Antibody Fv designs against a Deinococcus ester cyclase

The binder covered a largely polar surface of the Deinococcus ester cyclase, made up of a helix near the amino terminus, the charged loop following it, and a neighboring loop and strand.

Target sequence: MSNKNLAYRFAQSLTERDEPGYASLLHPDYVNHNAFAAPGKDGSVSVFFQGFVPALPDFRVTVEDVYEDGDTLIARFKYSGTFTHPLMGYVPTGQPIEMRSIDIWRVQGGLLAEHWDELNTLEVFVQMGAATLNAPAAPEVQA

Starting antibody Fv: VH: EVQLVQSGAEVKKPGSSVKVSCKASGYNFEDYLIHWVRQAPGQGLEWIGYIDPEIDRTKYAQKFQGRVTLTSDKSTSTAYMELSSLRSEDTAVYYCARSEIVPLYLDVWGQGTTVTVSS VL: DIQMTQSPSSLSASVGDRVTITCRASEHIGKDVSWYQQKPGKVPKLLIYNANNLAEGVPSRFSGSGSGTDFTLTISSLQPEDVATYYCQHDLRSPLTFGQGTRLEIK

In silico complex, binder last:
Amino acid sequence: MSNKNLAYRFAQSLTERDEPGYASLLHPDYVNHNAFAAPGKDGSVSVFFQGFVPALPDFRVTVEDVYEDGDTLIARFKYSGTFTHPLMGYVPTGQPIEMRSIDIWRVQGGLLAEHWDELNTLEVFVQMGAATLNAPAAPEVQA
Amino acid sequence: EVQLVQSGAEVKKPGSSVKVSCKASGYNFEDYLIHWVRQAPGQGLEWIGYIDPEIDRTKYAQKFQGRVTLTSDKSTSTAYMELSSLRSEDTAVYYCARSEIVPLYLDVWGQGTTVTVSS
Amino acid sequence: DIQMTQSPSSLSASVGDRVTITCRASEHIGKDVSWYQQKPGKVPKLLIYNANNLAEGVPSRFSGSGSGTDFTLTISSLQPEDVATYYCQHDLRSPLTFGQGTRLEIK
């Protein structure tokens, strides 16, 4: 039995805004290594359903790739939407957000049990108006 | 070889219920969603809802919320649609159709089941 | 809910004509549009998925295009067997609403 459907259900539950359906995919002892979410299962649910989902009414999650090796599940996602309501305390810009991730899960008993990810975090904060890149140093002018 | 085969035509009275079956073959039933779509005589297609057979998750169009129940039986690879409190406006051909979990386009359709509601 | 608006509602064309049917979504849906063909007395059949991909067995005279809110189904050279009603559908998230349909006839 393939665990890949967990990745597709992860994406679909978020796009459908289905909080109970999303939560049902997570093991009761879920461990999330993402530092932006509060610990555990509740933190993972909260970052999406009290964060991204209300902030982006058109929030959607696209599955780009899915791989598995034993109990390890790897997925590449694209998250998108229009930033129109407060997120993480930031004032909405009304502009598009595109967040991309590579997610790794350990699967246990048919459920997502442990999670690591890497995201384009800096780009997302720039898109949100929460960060700017410093301008490169100008060449020194000799007058 | 992938097929969805539906139960036969039904004639029902107003106020009763109907239960249409959709038997899947040629694929792993738990890996796909089953959607239900209806078409009243001379009218367009109307989406009713879907079921995810592995986890029993259902979604319904608002119009049908409270009157429709989607279920499935994994052991027989069969999905069911039950529509209650029937009215003459429910006269239609009812289709089941399959999609992946993502994306949700309907790649395989059943042959349709005609439900006629008349007094 | 996302609404899909098709245009035109009916269309007559001659064999060999280029036929264009359009569909507009009430909000941005990326490329999450599918097109279905329903010939008279037949069940609907998937024609195009992800806006521009032909389903298996669909003749190359059919093509789809668009993204965002505006989508087009094109038949490059109409054939007699293409007489049907064509439906667009968004497939982004539930509810999966259909357009009202476009009835295509031969002159």

All structures and binding changes described here were computational predictions, not experimental observations. Numbering ran sequentially along each chain, with no antibody scheme. Binder residues are labelled heavy-chain or light-chain, and all others belong to the target. Each candidate was made from, and compared with, the template, meaning the best design up to that point.

Candidate 1. Changing heavy-chain isoleucine 101 to leucine and leucine 104 to aspartate decreased predicted affinity. Heavy-chain Leu101 kept the isoleucine's packing against Asn5, Tyr8 and Arg9 on the target helix and added a backbone hydrogen bond to Gln12. Heavy-chain Asp104, however, put a negative charge beside Glu16, which the leucine had only grazed. Repulsion was a plausible cause, although the edits were not separated. The starting design remained the template.

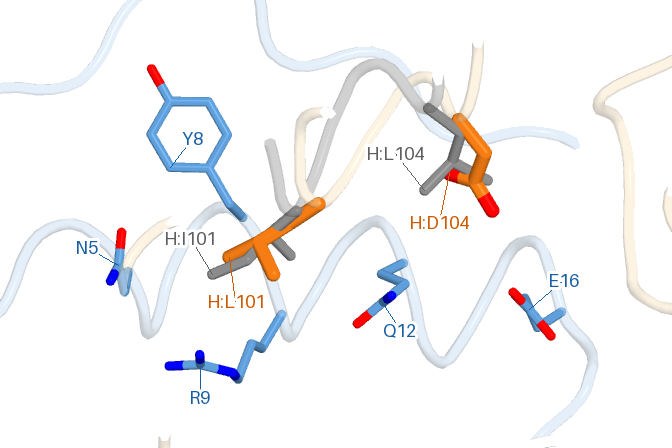
Heavy-chain isoleucine 101 to leucine and leucine 104 to aspartate near Tyr8, Arg9, Gln12 and Glu16, with old side chains gray, new ones orange and target residues blue. Dashes in these pictures mark polar contacts in a single prediction; the text follows the consensus of the predictions, so the two can differ.

Candidate 2. With heavy-chain leucine 104 changed to phenylalanine and light-chain aspartate 32 to glutamate, predicted binding was stronger. The ring in the third heavy-chain binding loop lay against Gln12 and Glu16, both of which the leucine had scarcely reached. Light-chain Glu32 made no steady contact in this model, whereas the aspartate had formed a salt bridge with Arg60. The added packing seemed the likelier source of the gain, and both edits entered the template.

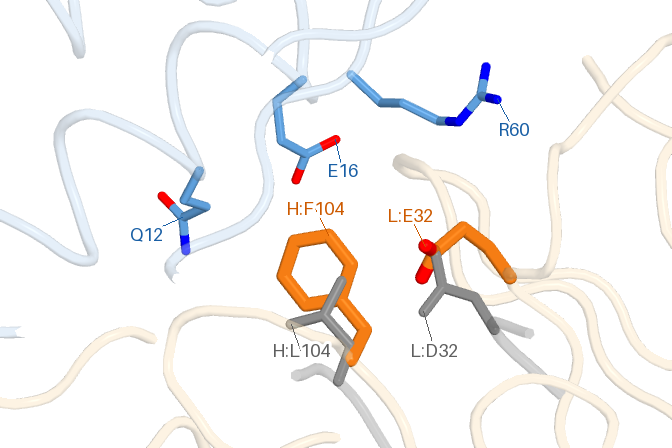
Heavy-chain leucine 104 to phenylalanine and light-chain aspartate 32 to glutamate, with Gln12, Glu16 and Arg60.

Candidate 3. The edit of heavy-chain arginine 57 to isoleucine was predicted to be very harmful. From the second heavy-chain binding loop, the arginine had donated a hydrogen bond to Gln12, while the isoleucine found no lasting partner. This suggested that the position needed a long polar side chain to reach the target. The arginine was retained.

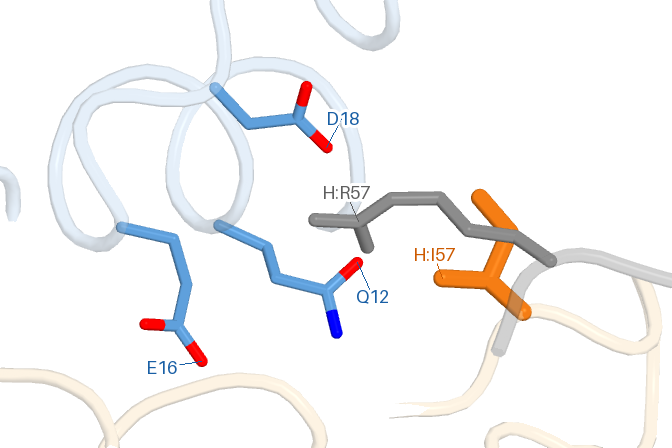
Heavy-chain arginine 57 to isoleucine, with Gln12, Glu16 and Asp18.

Candidate 4. Heavy-chain lysine 59 to valine, combined with heavy-chain isoleucine 101 to tryptophan, greatly underperformed in silico. The valine gave up the lysine's salt bridge with Asp18. The tryptophan packed against the same helix residues as the isoleucine but lacked the template's backbone hydrogen bond to Gln12. Heavy-chain Asp31 also lost Asn5, and heavy-chain Val102 lost Tyr8, so the bulky ring may have disturbed the fit. Neither edit was kept.

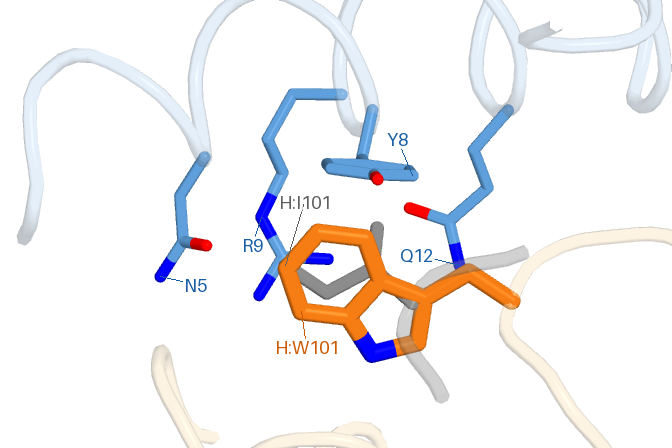
Heavy-chain isoleucine 101 to tryptophan, with Asn5, Tyr8, Arg9 and Gln12.

Candidate 5. Predicted affinity fell sharply on changing heavy-chain aspartate 52 to asparagine and isoleucine 55 to leucine. In the template both residues engaged Arg9, the aspartate through a salt bridge and the isoleucine through packing. The candidate could not be placed reliably on the target, leaving its contacts unknown. Removing a charge that complemented Arg9 was a reasonable but unproven explanation, and the template stood.

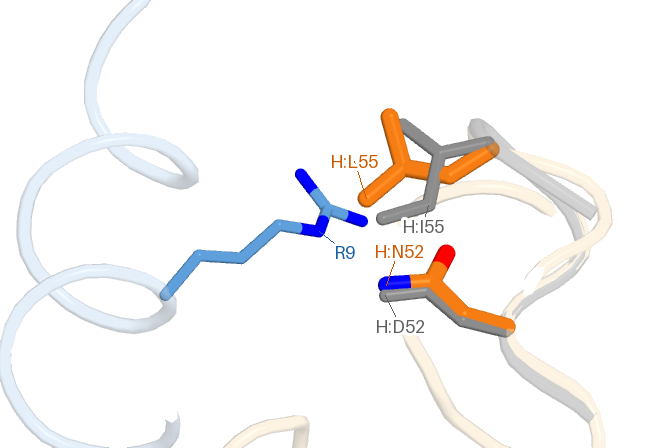
Heavy-chain aspartate 52 to asparagine and isoleucine 55 to leucine beside Arg9, with the candidate laid onto the template's pose.

Candidate 6. Heavy-chain glutamate 30 to tyrosine together with heavy-chain lysine 59 to isoleucine was predicted to be harmless, though no improvement. The glutamate had only brushed Met1, Asn5 and Arg9, and the tyrosine was similarly peripheral. The isoleucine lost the Asp18 salt bridge and hardly reached Glu16, while light-chain His28 gained a hydrogen bond to Asp58. The bridge therefore appeared dispensable, unless the other changes offset its loss. The template was unchanged.

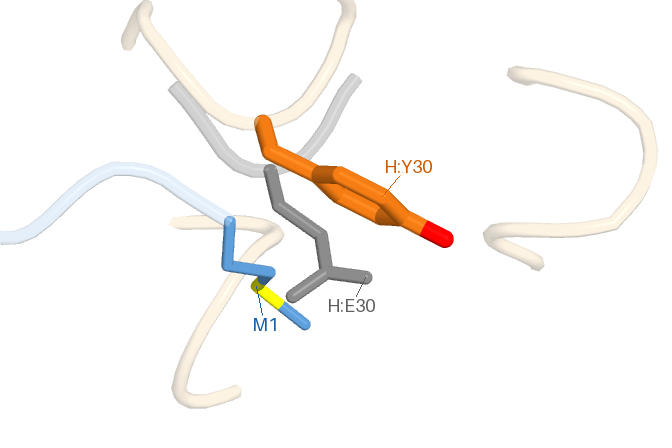
Heavy-chain glutamate 30 to tyrosine, with Met1.

Candidate 7. The candidate carrying heavy-chain phenylalanine 104 to glutamine and light-chain serine 94 to tyrosine was expected to be a much weaker binder. The glutamine traded the ring's packing on Gln12 and Glu16 for a hydrogen bond to Glu16. The small serine had hydrogen-bonded to Glu16 through both backbone and side chain, whereas the tyrosine merely rested against it. Either exchange could have been costly, and both were discarded.

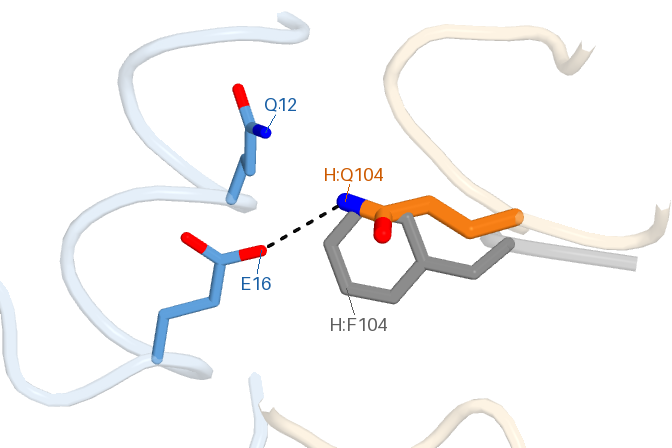
Heavy-chain phenylalanine 104 to glutamine, with Gln12 and Glu16.

Candidate 8. On its own, heavy-chain phenylalanine 104 to isoleucine weakened predicted binding. The isoleucine lost the packing on Gln12 and only skimmed Glu16, and the backbone hydrogen bond from heavy-chain Ile101 to Gln12 disappeared. Hydrophobicity alone was apparently insufficient, and the reach and flat face of the ring probably mattered. The phenylalanine stayed.

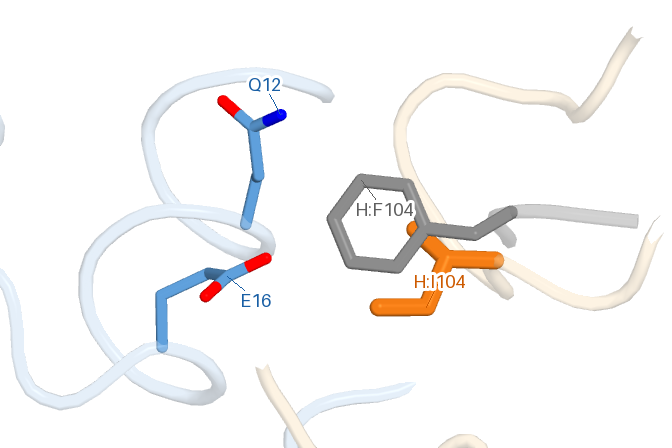
Heavy-chain phenylalanine 104 to isoleucine, with Gln12 and Glu16.

Candidate 9. Light-chain glycine 30 to leucine outperformed the template in silico. Having no side chain, the glycine in the first light-chain binding loop had made only slight contact with Arg60. The leucine packed against Asp58 in the target's loop and against Arg60 and Ser80 on its strands. It probably filled unused space, since even charged residues offer carbon surfaces to pack against. This candidate became the template.

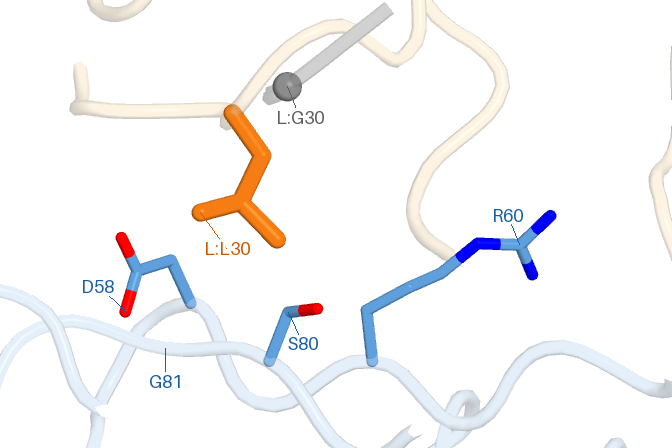
Light-chain glycine 30 to leucine, with Asp58, Arg60, Ser80 and Gly81.

Candidate 10. Pairing heavy-chain aspartate 31 to glycine with light-chain leucine 92 to phenylalanine produced a large decrease in predicted affinity. The glycine removed a hydrogen bond to Asn5. The phenylalanine kept the leucine's packing on Arg60 and added a backbone hydrogen bond there, but no longer covered Asp58. Heavy-chain Glu54 also lost its bonds to Asn5 and Arg9. The cost could not be assigned to either edit, and neither was carried forward.

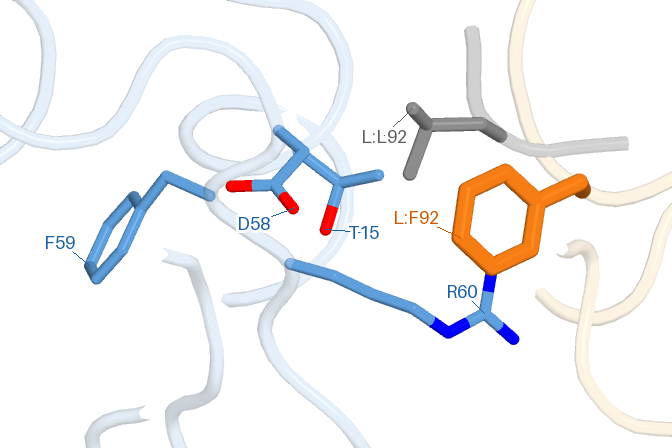
Light-chain leucine 92 to phenylalanine, with Thr15, Asp58, Phe59 and Arg60.

Candidate 11. Predicted binding was far weaker after the single edit of light-chain leucine 92 to isoleucine. The leucine, in the third light-chain binding loop, had packed against both Asp58 and Arg60, but the isoleucine met only Asp58. Neighboring light-chain Arg93 also stopped packing against Glu16 and Arg17. Because the two side chains are isomers, branching closer to the backbone may have unsettled the loop. The template kept its leucine.

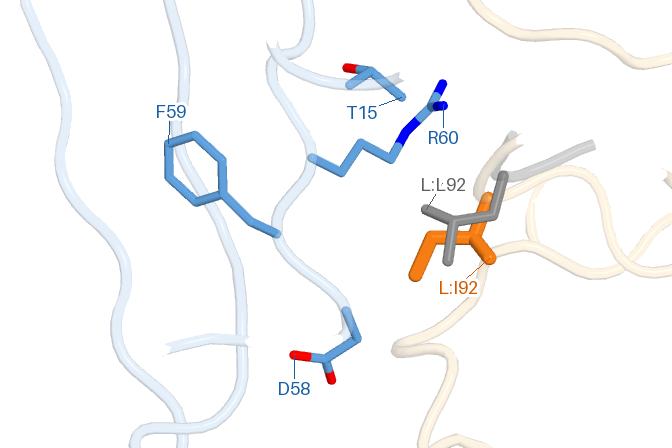
Light-chain leucine 92 to isoleucine, with Thr15, Asp58, Phe59 and Arg60.

Candidate 12. Light-chain leucine 30 to methionine and arginine 93 to histidine were together predicted to be strongly harmful. The methionine held on to Arg60 but lost Asp58 and Ser80. The arginine had packed against Glu16 and Arg17 and hydrogen-bonded to the backbone of Pro57, while the shorter histidine only grazed Thr15 and Glu16. Any relief of repulsion from Arg17 apparently failed to offset the lost contacts, and the pair was dropped.

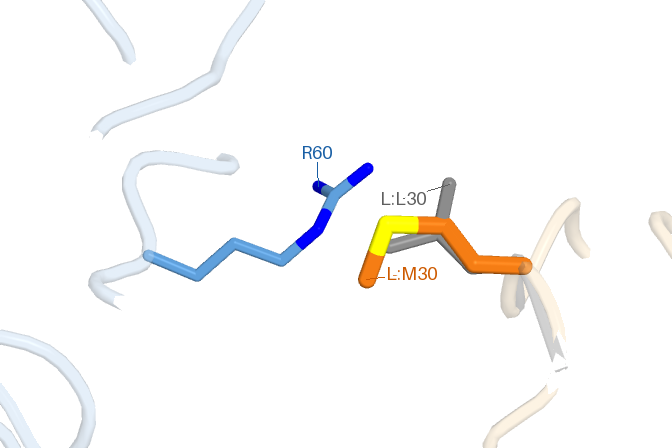
Light-chain leucine 30 to methionine beside Arg60, with the template laid onto the new pose.

Candidate 13. A much weaker binder was expected from heavy-chain lysine 59 to arginine plus light-chain leucine 30 to phenylalanine. The arginine exchanged the Asp18 salt bridge for one with Glu16 and also bonded to that residue's backbone. The phenylalanine, like the methionine before it, packed only against Arg60, and heavy-chain Glu54 lost its salt bridge with Arg9. Leucine's shape may have fitted the light-chain site better, although neither replacement was tested alone. The template did not change.

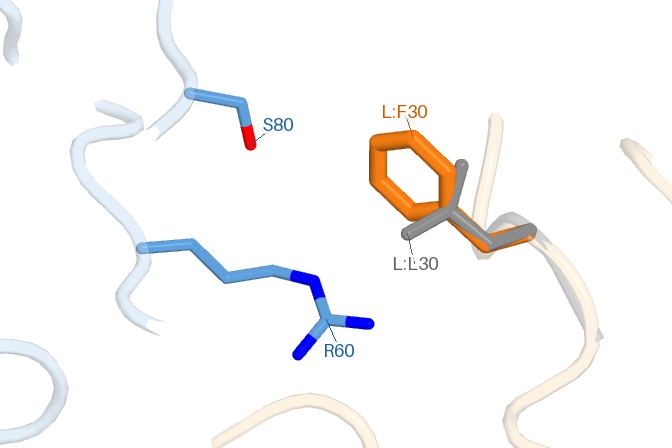
Light-chain leucine 30 to phenylalanine near Arg60 and Ser80, with the template laid onto the new pose.

Candidate 14. Light-chain leucine 92 to glycine underperformed in silico. Deleting the side chain removed the packing against Asp58 and Arg60 and left only a faint contact with Thr15, again suggesting that spanning both residues was useful. The contacts did not explain why glycine cost less than isoleucine had. The edit was set aside.

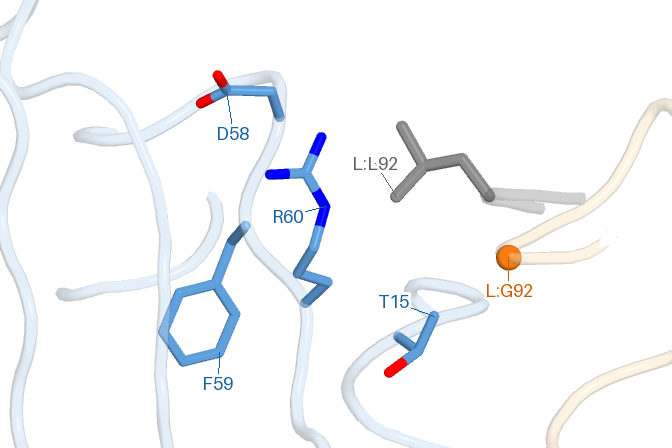
Light-chain leucine 92 to glycine, with Thr15, Asp58, Phe59 and Arg60.

Candidate 15. Predicted affinity decreased with heavy-chain aspartate 31 to threonine and phenylalanine 104 to tyrosine. The threonine lost the hydrogen bond to Asn5. The tyrosine hydrogen-bonded to Gln12 and Glu16 but packed only against Glu16, and heavy-chain Tyr50 switched its hydrogen bond from Glu16 to Gln12. The new polar contacts may thus have displaced existing ones, though the threonine could equally have been responsible. Neither edit was adopted.

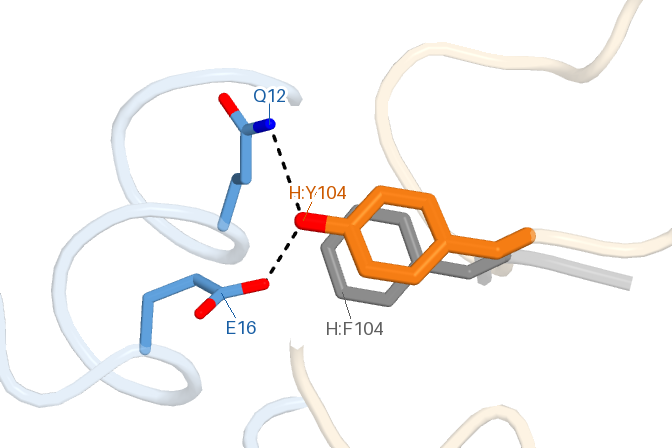
Heavy-chain phenylalanine 104 to tyrosine, with Gln12 and Glu16.

Candidate 16. Changing heavy-chain aspartate 31 to tyrosine and light-chain glutamate 32 to leucine made predicted binding much weaker. The tyrosine packed against Asn5 in place of a hydrogen bond. In this template the glutamate both packed against Arg60 and formed a salt bridge with it, and the leucine preserved only the packing. Nonpolar contact seemed a poor substitute for these polar pairings, and the template was retained.

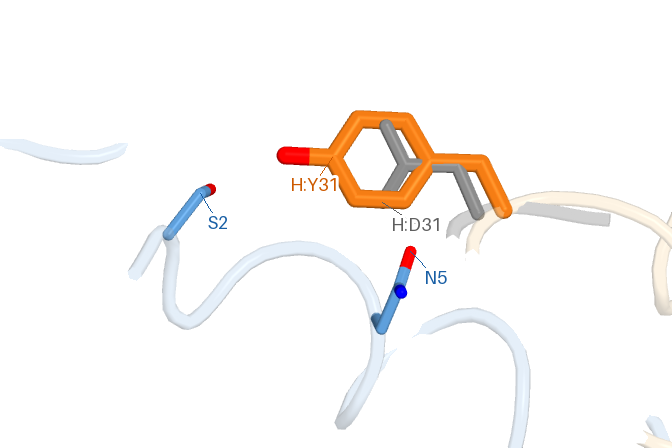
Heavy-chain aspartate 31 to tyrosine, with Ser2 and Asn5.

Candidate 9 was the best design overall. It carried heavy-chain leucine 104 to phenylalanine, light-chain aspartate 32 to glutamate and light-chain glycine 30 to leucine. Its interface was modelled with confidence, and its predicted binding was far stronger than that of the starting design.

Final sequence: VH: EVQLVQSGAEVKKPGSSVKVSCKASGYNFEDYLIHWVRQAPGQGLEWIGYIDPEIDRTKYAQKFQGRVTLTSDKSTSTAYMELSSLRSEDTAVYYCARSEIVPFYLDVWGQGTTVTVSS VL: DIQMTQSPSSLSASVGDRVTITCRASEHILKEVSWYQQKPGKVPKLLIYNANNLAEGVPSRFSGSGSGTDFTLTISSLQPEDVATYYCQHDLRSPLTFGQGTRLEIK

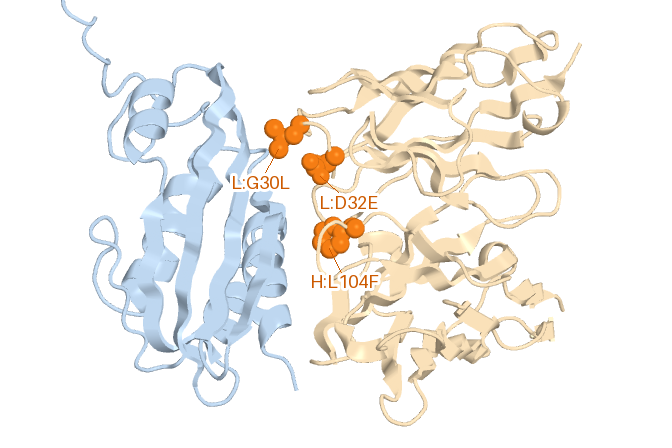
The whole final complex, with the target pale blue, the binder pale orange and the side chains that differ from the start as orange spheres.

For this target, the predictions favored closely fitting hydrophobic side chains set among polar partners. Single edits gave the clearest support for heavy-chain Phe104 against Gln12 and Glu16, light-chain Leu30 against Asp58, Arg60 and Ser80, light-chain Leu92 across Asp58 and Arg60, and a long polar residue at heavy-chain Arg57, whose partner varied and was finally Ser24.

Paired edits more tentatively favored keeping heavy-chain Ile101 along the helix, heavy-chain Asp31 at Asn5, and heavy-chain Asp52 and Ile55 around Arg9. On the other side of the interface, they favored an acid at light-chain position 32 facing Arg60, the long light-chain Arg93 reaching Pro57, and the small light-chain Ser94 bonding to Glu16. Heavy-chain positions 30 and 59 appeared more tolerant. The changes to avoid, according to the predictions, were placing an acid beside Glu16, removing the charge that complemented Arg9, giving up established hydrogen bonds for bulk, and swapping a well-fitted hydrophobic side chain for one of another shape.